Mutating a nanobody against a Caldicellulosiruptor excisionase-family protein

The target is an excisionase-family DNA-binding protein from Caldicellulosiruptor, or possibly one domain of it: MEKEVLNFEEAAEFLEISTKTLNQILKDEDMPARKIGREWRFSKHALLDWLGRGSSKDYFKNQTISRFEETRKGKTENLISHAKEILDTISREKSITIEDRKFDFPDNVEMEVKIKKRSDSIKFELEFEWQTDEKGEIESEE

The starting binder is a nanobody: QVQLVESGGGLVQAEGSLRLSCLVSGDFSSFLLIGWYRQAPGKQREFVARITLYLALKYADSVRGRFTISKDNSKKTLYLQMGSLQPEDTAVYYCRLIAKDDYWGQGTQVTVSS

Here is the predicted structure of the unmutated complex.
Amino acid sequence: MEKEVLNFEEAAEFLEISTKTLNQILKDEDMPARKIGREWRFSKHALLDWLGRGSSKDYFKNQTISRFEETRKGKTENLISHAKEILDTISREKSITIEDRKFDFPDNVEMEVKIKKRSDSIKFELEFEWQTDEKGEIESEE
Amino acid sequence: QVQLVESGGGLVQAEGSLRLSCLVSGDFSSFLLIGWYRQAPGKQREFVARITLYLALKYADSVRGRFTISKDNSKKTLYLQMGSLQPEDTAVYYCRLIAKDDYWGQGTQVTVSS
């Protein structure tokens, strides 16, 4: 069976480079990789695309830089009520505060509604997303 | 083993052109990445352009449209054609070849006067 996801040593072998060289590339180039704890993971397809497409790496661009979150458990009706309060605050104030950090909403956003079905769970997601500049300010659409 | 020797640097006026060459001793046909980096005075070394083993090209945003990377396998030479040069392009330019091991040249100075 052909392995698709590689660890550090397997990725070096796949690319026919030393592990020292792979470590340097991870510092100097935008190689697609994901770090889970202290271990690197590589997708063969992502590596081959990176080598053939000139280097834009979706895996690094999609990596979470900071996380501000709130988690609740309880009865569905109470949690839905709480979610409505959050949405009302966003509509009224055009912002949300989580862990004492305020995030402003732009006039236009992208919204997605997703269902992800797995062998032992179902996840419902409602997502709002917008682009920012390198300083984290809202980016104008063109 | 692999040795890299850059040449073609020099002094040029703004809006001018230069072509850098990097002669590769050893196996030129079995690299993962080959390309150019540069280091301006007082700054960190930065990426300029590179070619992958599948011949895919990448350029730094600051040089896209002005610089062209290419190679000639028969001469075992990597090139960087630099056009529309600006004083901000002043730097030592380094050739880099990544194969099993990571190889760097000694660099060639490019100076762009205003």

Residues are numbered sequentially along each chain, without an antibody numbering scheme. Every structure and binding effect here is computed, and none is measured.

The nanobody sits with all three CDR loops on the target. CDR1 lies against a largely hydrophobic patch that includes target Leu15, Ile17 and Leu51. CDR2 covers target Leu48, Leu51 and Gly52, while CDR3 runs along target Ser18, Thr21 and Ile25. Binder Arg96, Arg50 and Lys58 pair with the target's acidic Asp28, Glu29 and Asp30, respectively.

This design is the first incumbent, meaning the best so far. Each mutant is built on the incumbent and compared with it, and its mutations are dropped unless it takes over.

1. Leu32Met + Thr52Val + Asp102Asn. In CDR1, Leu32 rests on target Leu15, Ile17 and Leu51. Thr52 in CDR2 hydrogen-bonds to the target's Leu51 backbone, and Asp102 in CDR3 bonds through its own backbone to target Thr21. The mutant is predicted to be a worse binder. It has no reliable placement. Valine lacks threonine's hydroxyl, but the blame cannot be apportioned.

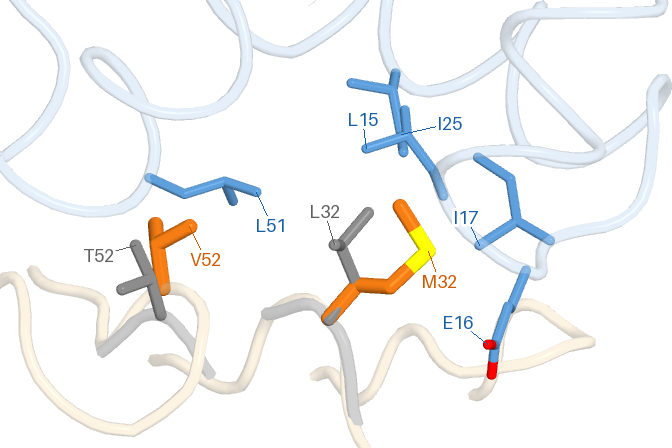
Leu32Met and Thr52Val near target Leu15, Ile17 and Leu51, with old side chains gray, new ones orange and target residues blue. In every panel, a dashed line is a polar contact in that particular model; some don't hold up in repeat predictions, and the text doesn't count them.

2. Tyr54Lys + Leu57Gln. Both sit in CDR2, where Tyr54 covers target Leu48, Leu51 and Gly52 and Leu57 makes no lasting contact. After these mutations, the binder is predicted to bind more loosely. Its position becomes uncertain, perhaps because a flexible, charged chain replaces a flat ring on a nonpolar surface.

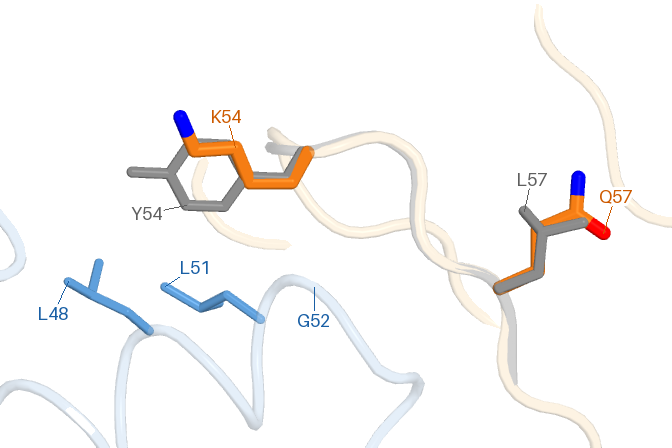
Tyr54Lys and Leu57Gln with target Leu48, Leu51 and Gly52.

3. Tyr54Gln + Asp101Trp. Tyr54 lies on that same patch, and Asp101 in CDR3 only grazes target Ser18 and Thr21. The predicted call is worse. No dependable complex emerges, and either the lost ring or the bulky tryptophan could be responsible.

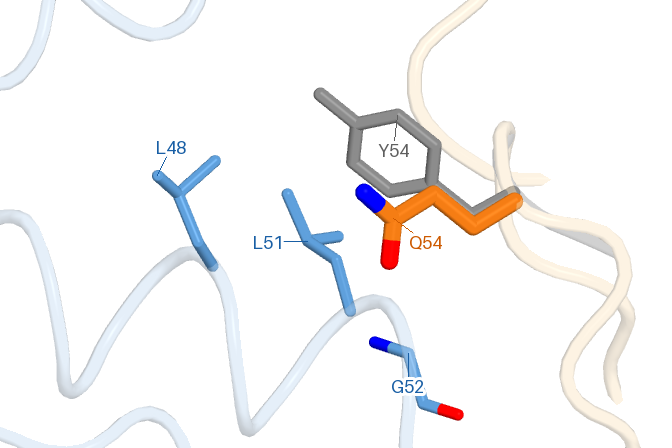
Tyr54Gln beside target Leu48, Leu51 and Gly52.

4. Lys100Arg. This CDR3 residue uses its backbone to hydrogen-bond to target Ser18 and Thr21. Binding to the target under Lys100Arg is predicted to be impaired. The mutant cannot be placed with confidence. Arginine keeps both charge and backbone, so the contacts do not explain this.

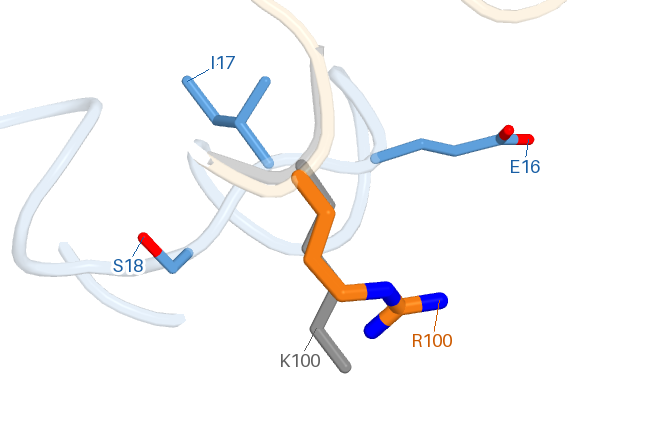
Lys100Arg beside target Glu16, Ile17 and Ser18.

5. Tyr54Ile + Leu57Tyr. Tyr54 contacts target Leu48, Leu51 and Gly52, while Leu57 has no steady partner. Binding after this pair is expected to be weaker. The pose is unresolved. Branched isoleucine may be a poor substitute for a ring despite being hydrophobic, though Leu57Tyr could also contribute.

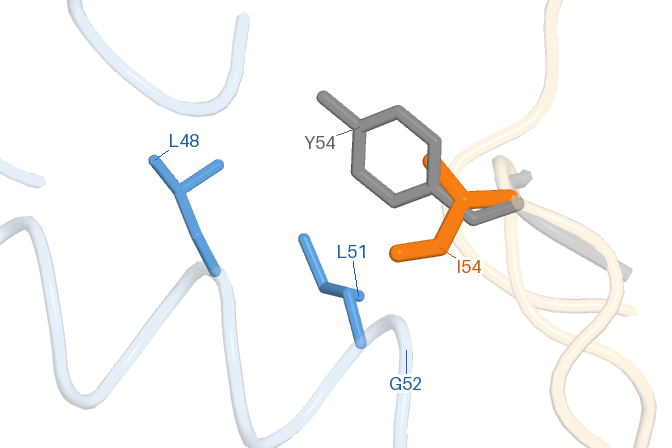
Tyr54Ile beside target Leu48, Leu51 and Gly52.

6. Tyr54Ser. Here the ring over target Leu48, Leu51 and Gly52 is the only thing replaced. This is modelled as a worse binder, and its placement is unreliable. Serine offers a hydroxyl but little surface, suggesting that the ring's packing is what counts.

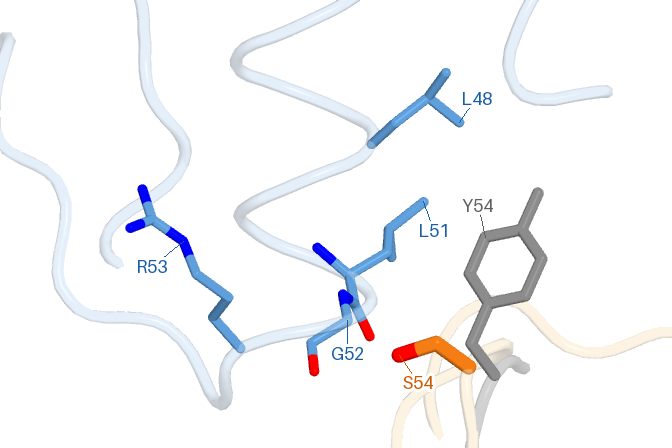
Tyr54Ser with target Leu48, Leu51, Gly52 and Arg53.

7. Leu55Asp. Leu55 in CDR2 has no persistent contact with the target. After Leu55Asp, the binder is predicted to bind tighter, and this mutant becomes the incumbent. Asp55 also lacks a steady partner, but the pose shifts and the binder's framework Tyr37 gains packing against target Asp28. Any benefit seems indirect.

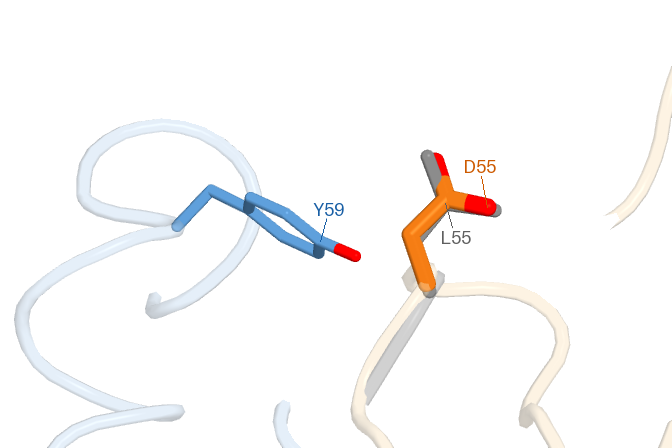
Leu55Asp with target Tyr59.

8. Asp102Asn. The backbone of Asp102 hydrogen-bonds to target Thr21. The computed call is no real difference, so the incumbent stays. Asn102 trades that bond for hydrogen bonding and packing with target Gln24. Meanwhile, binder Leu33 loses target Trp50 and binder Tyr37 loses target Asp28, so gains and losses may cancel.

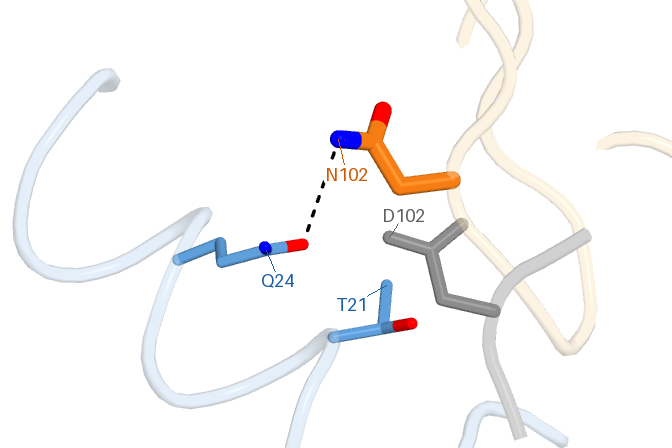
Asp102Asn with target Thr21 and Gln24.

9. Leu53Lys + Lys58Asn + Ala99Val + Lys100Arg. In CDR2, Leu53 touches target Leu51 and Lys58 pairs with target Asp30. In CDR3, Ala99 skims target Glu16, Ile17 and Thr21, and Lys100 bonds to target Ser18 and Thr21. Predicted binding is improved, and all four carry forward. Lys53 and Asn58 have no steady partners and Val99 remains peripheral, but Arg100 adds packing on target Ile17 and Ser18. In the shifted pose, binder Arg50 gains target Asp30 and Trp50, and binder Arg96 gains target Glu29. The new salt bridges may outweigh the losses. No single mutation earns the credit, and Lys100Arg alone fared worse in mutant 4.

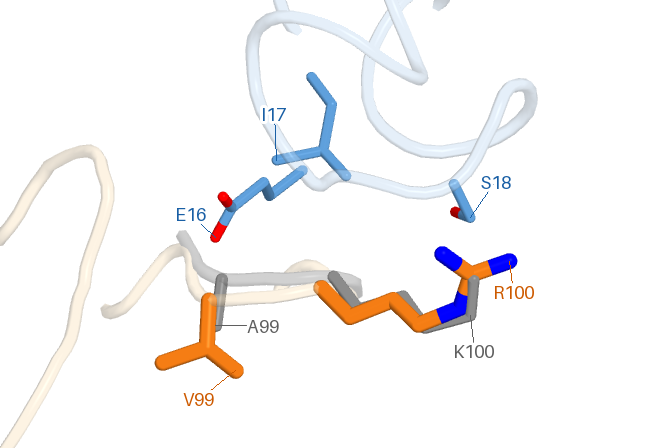
Lys100Arg and Ala99Val beside target Glu16, Ile17 and Ser18.

10. Thr52Leu + Leu57Ile + Asp102Asn. Thr52 packs against target Leu51 and bonds to its backbone, while Leu57 has no regular partner. Asp102 bonds to target Thr21 but lies near the like-charged target Asp28. Modelled binding after these mutations is stronger, making this the incumbent. Leu52 packs on target Trp50 and Leu51, and Asn102 keeps its backbone bond and adds a hydrogen bond to target Gln24. As the pose shifts, binder Tyr54 forms a backbone-to-backbone bond with target Leu51, and binder Ile98 reaches target Thr21. Fuller packing and less repulsion are plausible reasons, although Asp102Asn alone was neutral earlier.

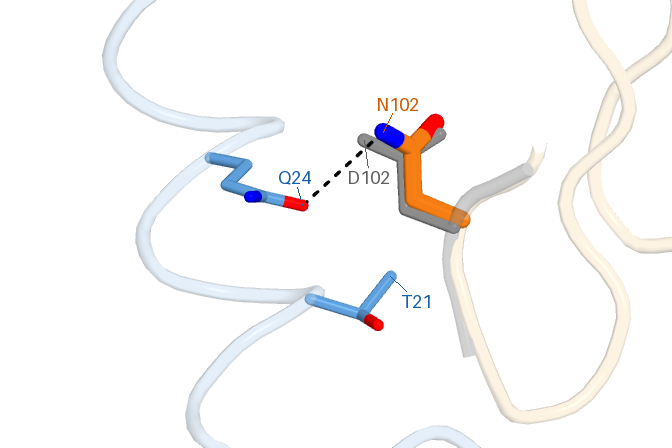
Asp102Asn beside target Thr21 and Gln24.

11. Arg50Lys + Asn58Lys. Arg50 in CDR2 forms salt bridges with target Glu29 and Asp30 and leans on target Trp50, while Asn58 makes no lasting contact. This is predicted to be a better binder, and it takes over as incumbent. Lys50 keeps both bridges without the Trp50 contact, and Lys58 regains its bridge to target Asp30. The added positive charge plausibly suits this acidic loop, though neither mutation is tested alone.

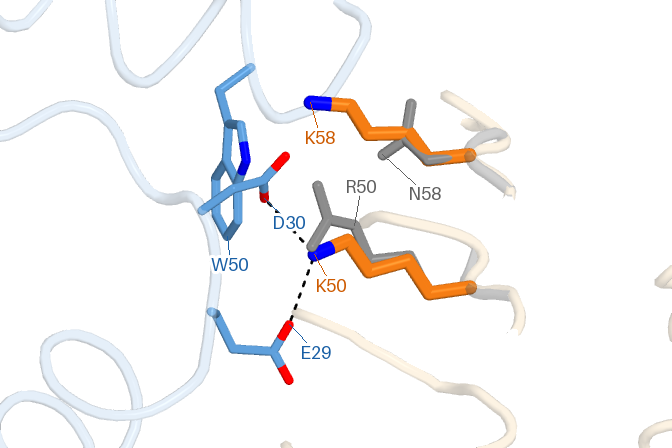
Arg50Lys and Asn58Lys with target Glu29, Asp30 and Trp50.

12. Lys50Arg + Ala56Ser + Lys58Asn. Lys50 pairs with target Glu29 and Asp30, and Lys58 with Asp30. Ala56 in CDR2 brushes target Trp50, Leu51 and Gly52. After these mutations, the binder is expected to bind more loosely. Arg50 keeps both bridges and Ser56 bonds to the target's Trp50 backbone, but the pose shifts and binder Tyr54 loses a hydrogen bond to target Arg53. The bridge from position 58 also disappears, which fits the idea that lysine helps there.

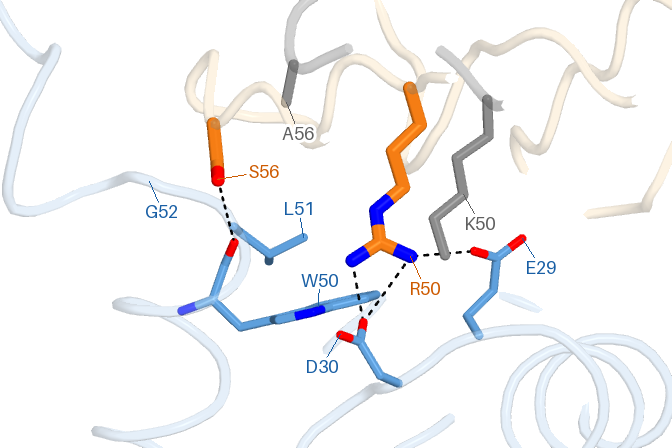
Lys50Arg and Ala56Ser with target Glu29, Asp30, Trp50, Leu51 and Gly52.

13. Leu52Ile + Ile98Ser + Asp101Tyr. Leu52 rests on target Trp50 and Leu51, Ile98 lies against target Thr21 and Ile25, and Asp101 now hydrogen-bonds to target Ser18. The predicted call is far worse. No trustworthy pose results. Serine removes hydrophobic bulk and tyrosine displaces a small hydrogen-bond acceptor, so several causes are possible.

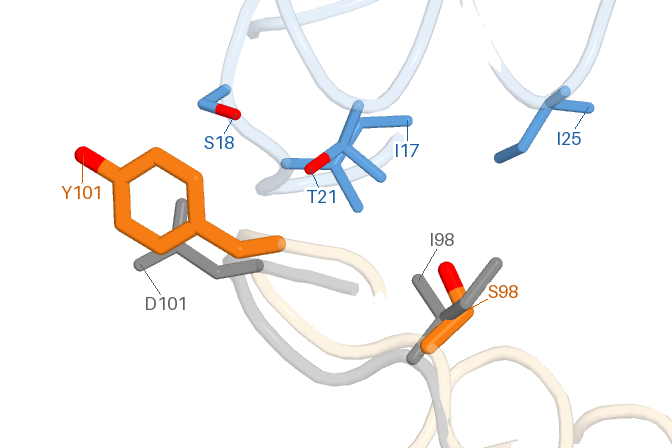
Ile98Ser and Asp101Tyr near target Ile17, Ser18, Thr21 and Ile25.

14. Asp101Tyr. This isolates the replacement of the aspartate that bonds to target Ser18. Binding is predicted to be severely impaired, and the placement is again uncertain. This mutation could therefore account for mutant 13 by itself. The site may need a small polar group, consistent with tryptophan's showing in mutant 3.

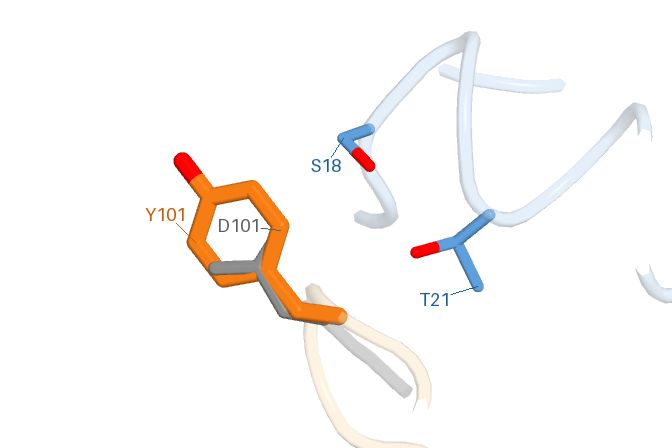
Asp101Tyr beside target Ser18 and Thr21.

15. Leu33Asp + Tyr54Arg + Ala56Asn. Leu33 in CDR1 packs against target Glu29. Tyr54 covers target Leu51 through Arg53, bonding to both of those residues, and Ala56 lightly touches the same region. Binding after these mutations is expected to be much weaker. The binder finds no convincing position. Repulsion may contribute, since Asp33 would face target Glu29 and Arg54 would face target Arg53.

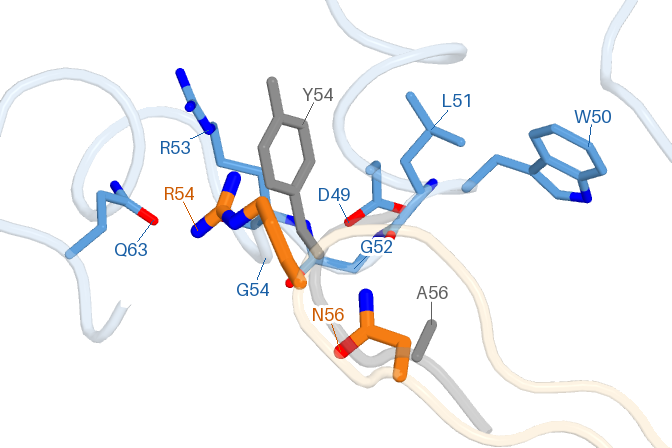
Tyr54Arg and Ala56Asn near target Trp50, Leu51, Gly52 and Arg53.

16. Arg96Thr + Arg100Trp. In CDR3, Arg96 bridges target Asp28 and Glu29, while Arg100 packs on target Ile17 and Ser18 and makes backbone bonds to Ser18 and Thr21. This is modelled as a much worse binder, with no dependable pose. Threonine cannot form salt bridges and tryptophan may fit poorly, but their effects are not separated.

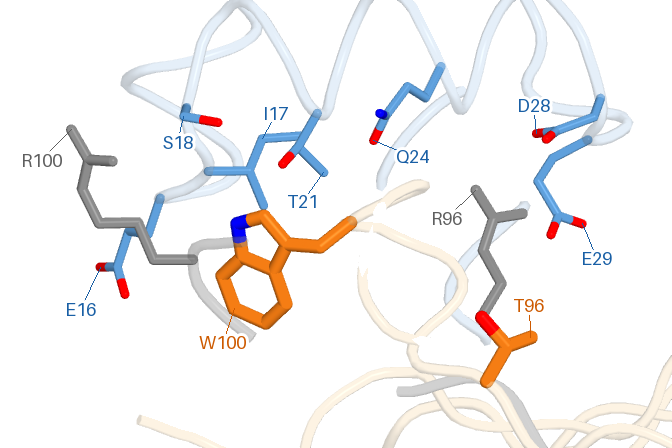
Arg100Trp and Arg96Thr with target Ile17, Ser18, Thr21, Asp28 and Glu29.

17. Tyr54Phe. Tyr54 packs along target Leu51, Gly52 and Arg53, with a backbone bond to Leu51 and another hydrogen bond to Arg53. After Tyr54Phe, the binder is predicted to bind about as before, so tyrosine stays. Phe54 keeps everything except the bond to Arg53. The ring appears to matter and the hydroxyl to be dispensable.

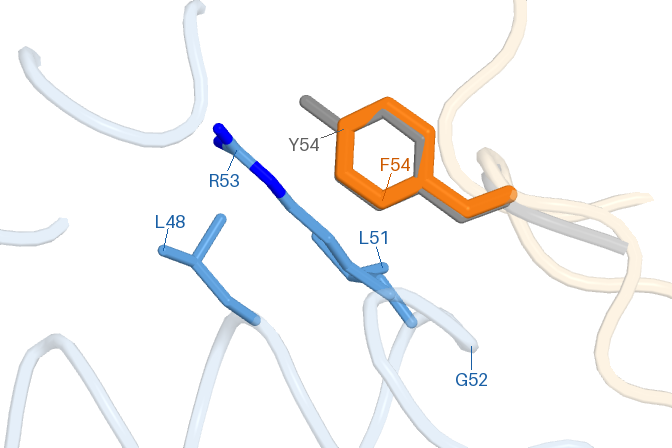
Tyr54Phe with target Leu48, Leu51, Gly52 and Arg53.

18. Leu33His + Lys53Arg + Arg96Gly + Asn102Leu. Leu33 touches target Glu29, and Lys53 just grazes target Glu16 and Leu51. Arg96 pairs with target Asp28 and Glu29, and Asn102 bonds to target Thr21 and Gln24. The computed call is far worse. The complex cannot be modelled reliably. Losing the charge at 96 and the amide at 102 could both hurt, though no one cause is established.

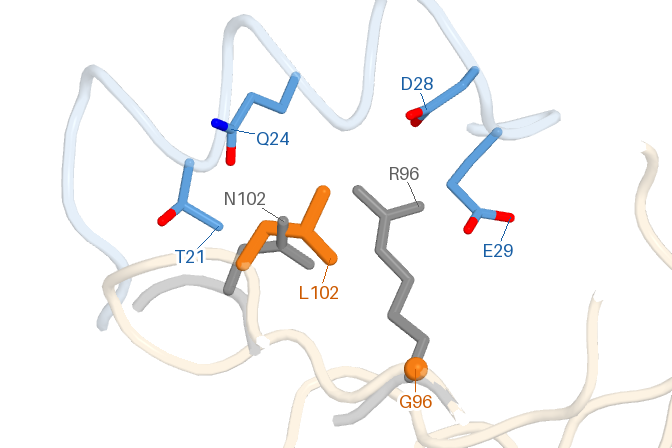
Asn102Leu and Arg96Gly with target Thr21, Gln24, Asp28 and Glu29.

The best design overall is mutant 11: QVQLVESGGGLVQAEGSLRLSCLVSGDFSSFLLIGWYRQAPGKQREFVAKILKYDAIKYADSVRGRFTISKDNSKKTLYLQMGSLQPEDTAVYYCRLIVRDNYWGQGTQVTVSS

It carries Arg50Lys + Thr52Leu + Leu53Lys + Leu55Asp + Leu57Ile + Ala99Val + Lys100Arg + Asp102Asn, with Lys58 restored. Its interface is modelled with confidence, and it is predicted to bind far better than the start.

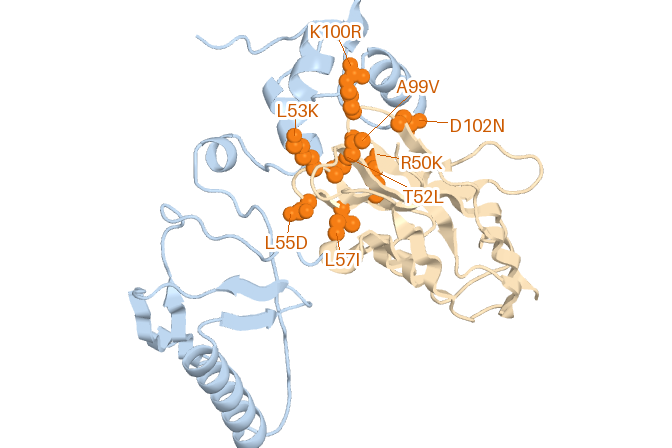
The whole final complex, with the target pale blue, the binder pale orange and side chains that differ from the start as orange spheres.

The predictions favor positive charge facing target Asp28, Glu29 and Asp30, supplied by binder Lys50, Lys58 and Arg96, with Leu33 and Tyr37 also meeting Glu29. They favor hydrophobic side chains at binder positions 32, 52 and 98, covering target Leu15, Ile17, Trp50, Leu51 and Ile25, and an aromatic ring at binder position 54. Along target Ser18, Thr21 and Gln24, they favor the backbone bonds of binder Arg100 and the small polar side chains of Asp101 and Asn102. Many of these preferences rest on contacts or combined mutations, and those at 54 and 101 have the most direct support. The predictions argue against removing the ring at 54, placing a bulky aromatic at 101 and, more tentatively, removing positive charge or adding negative charge opposite the target's acidic stretch.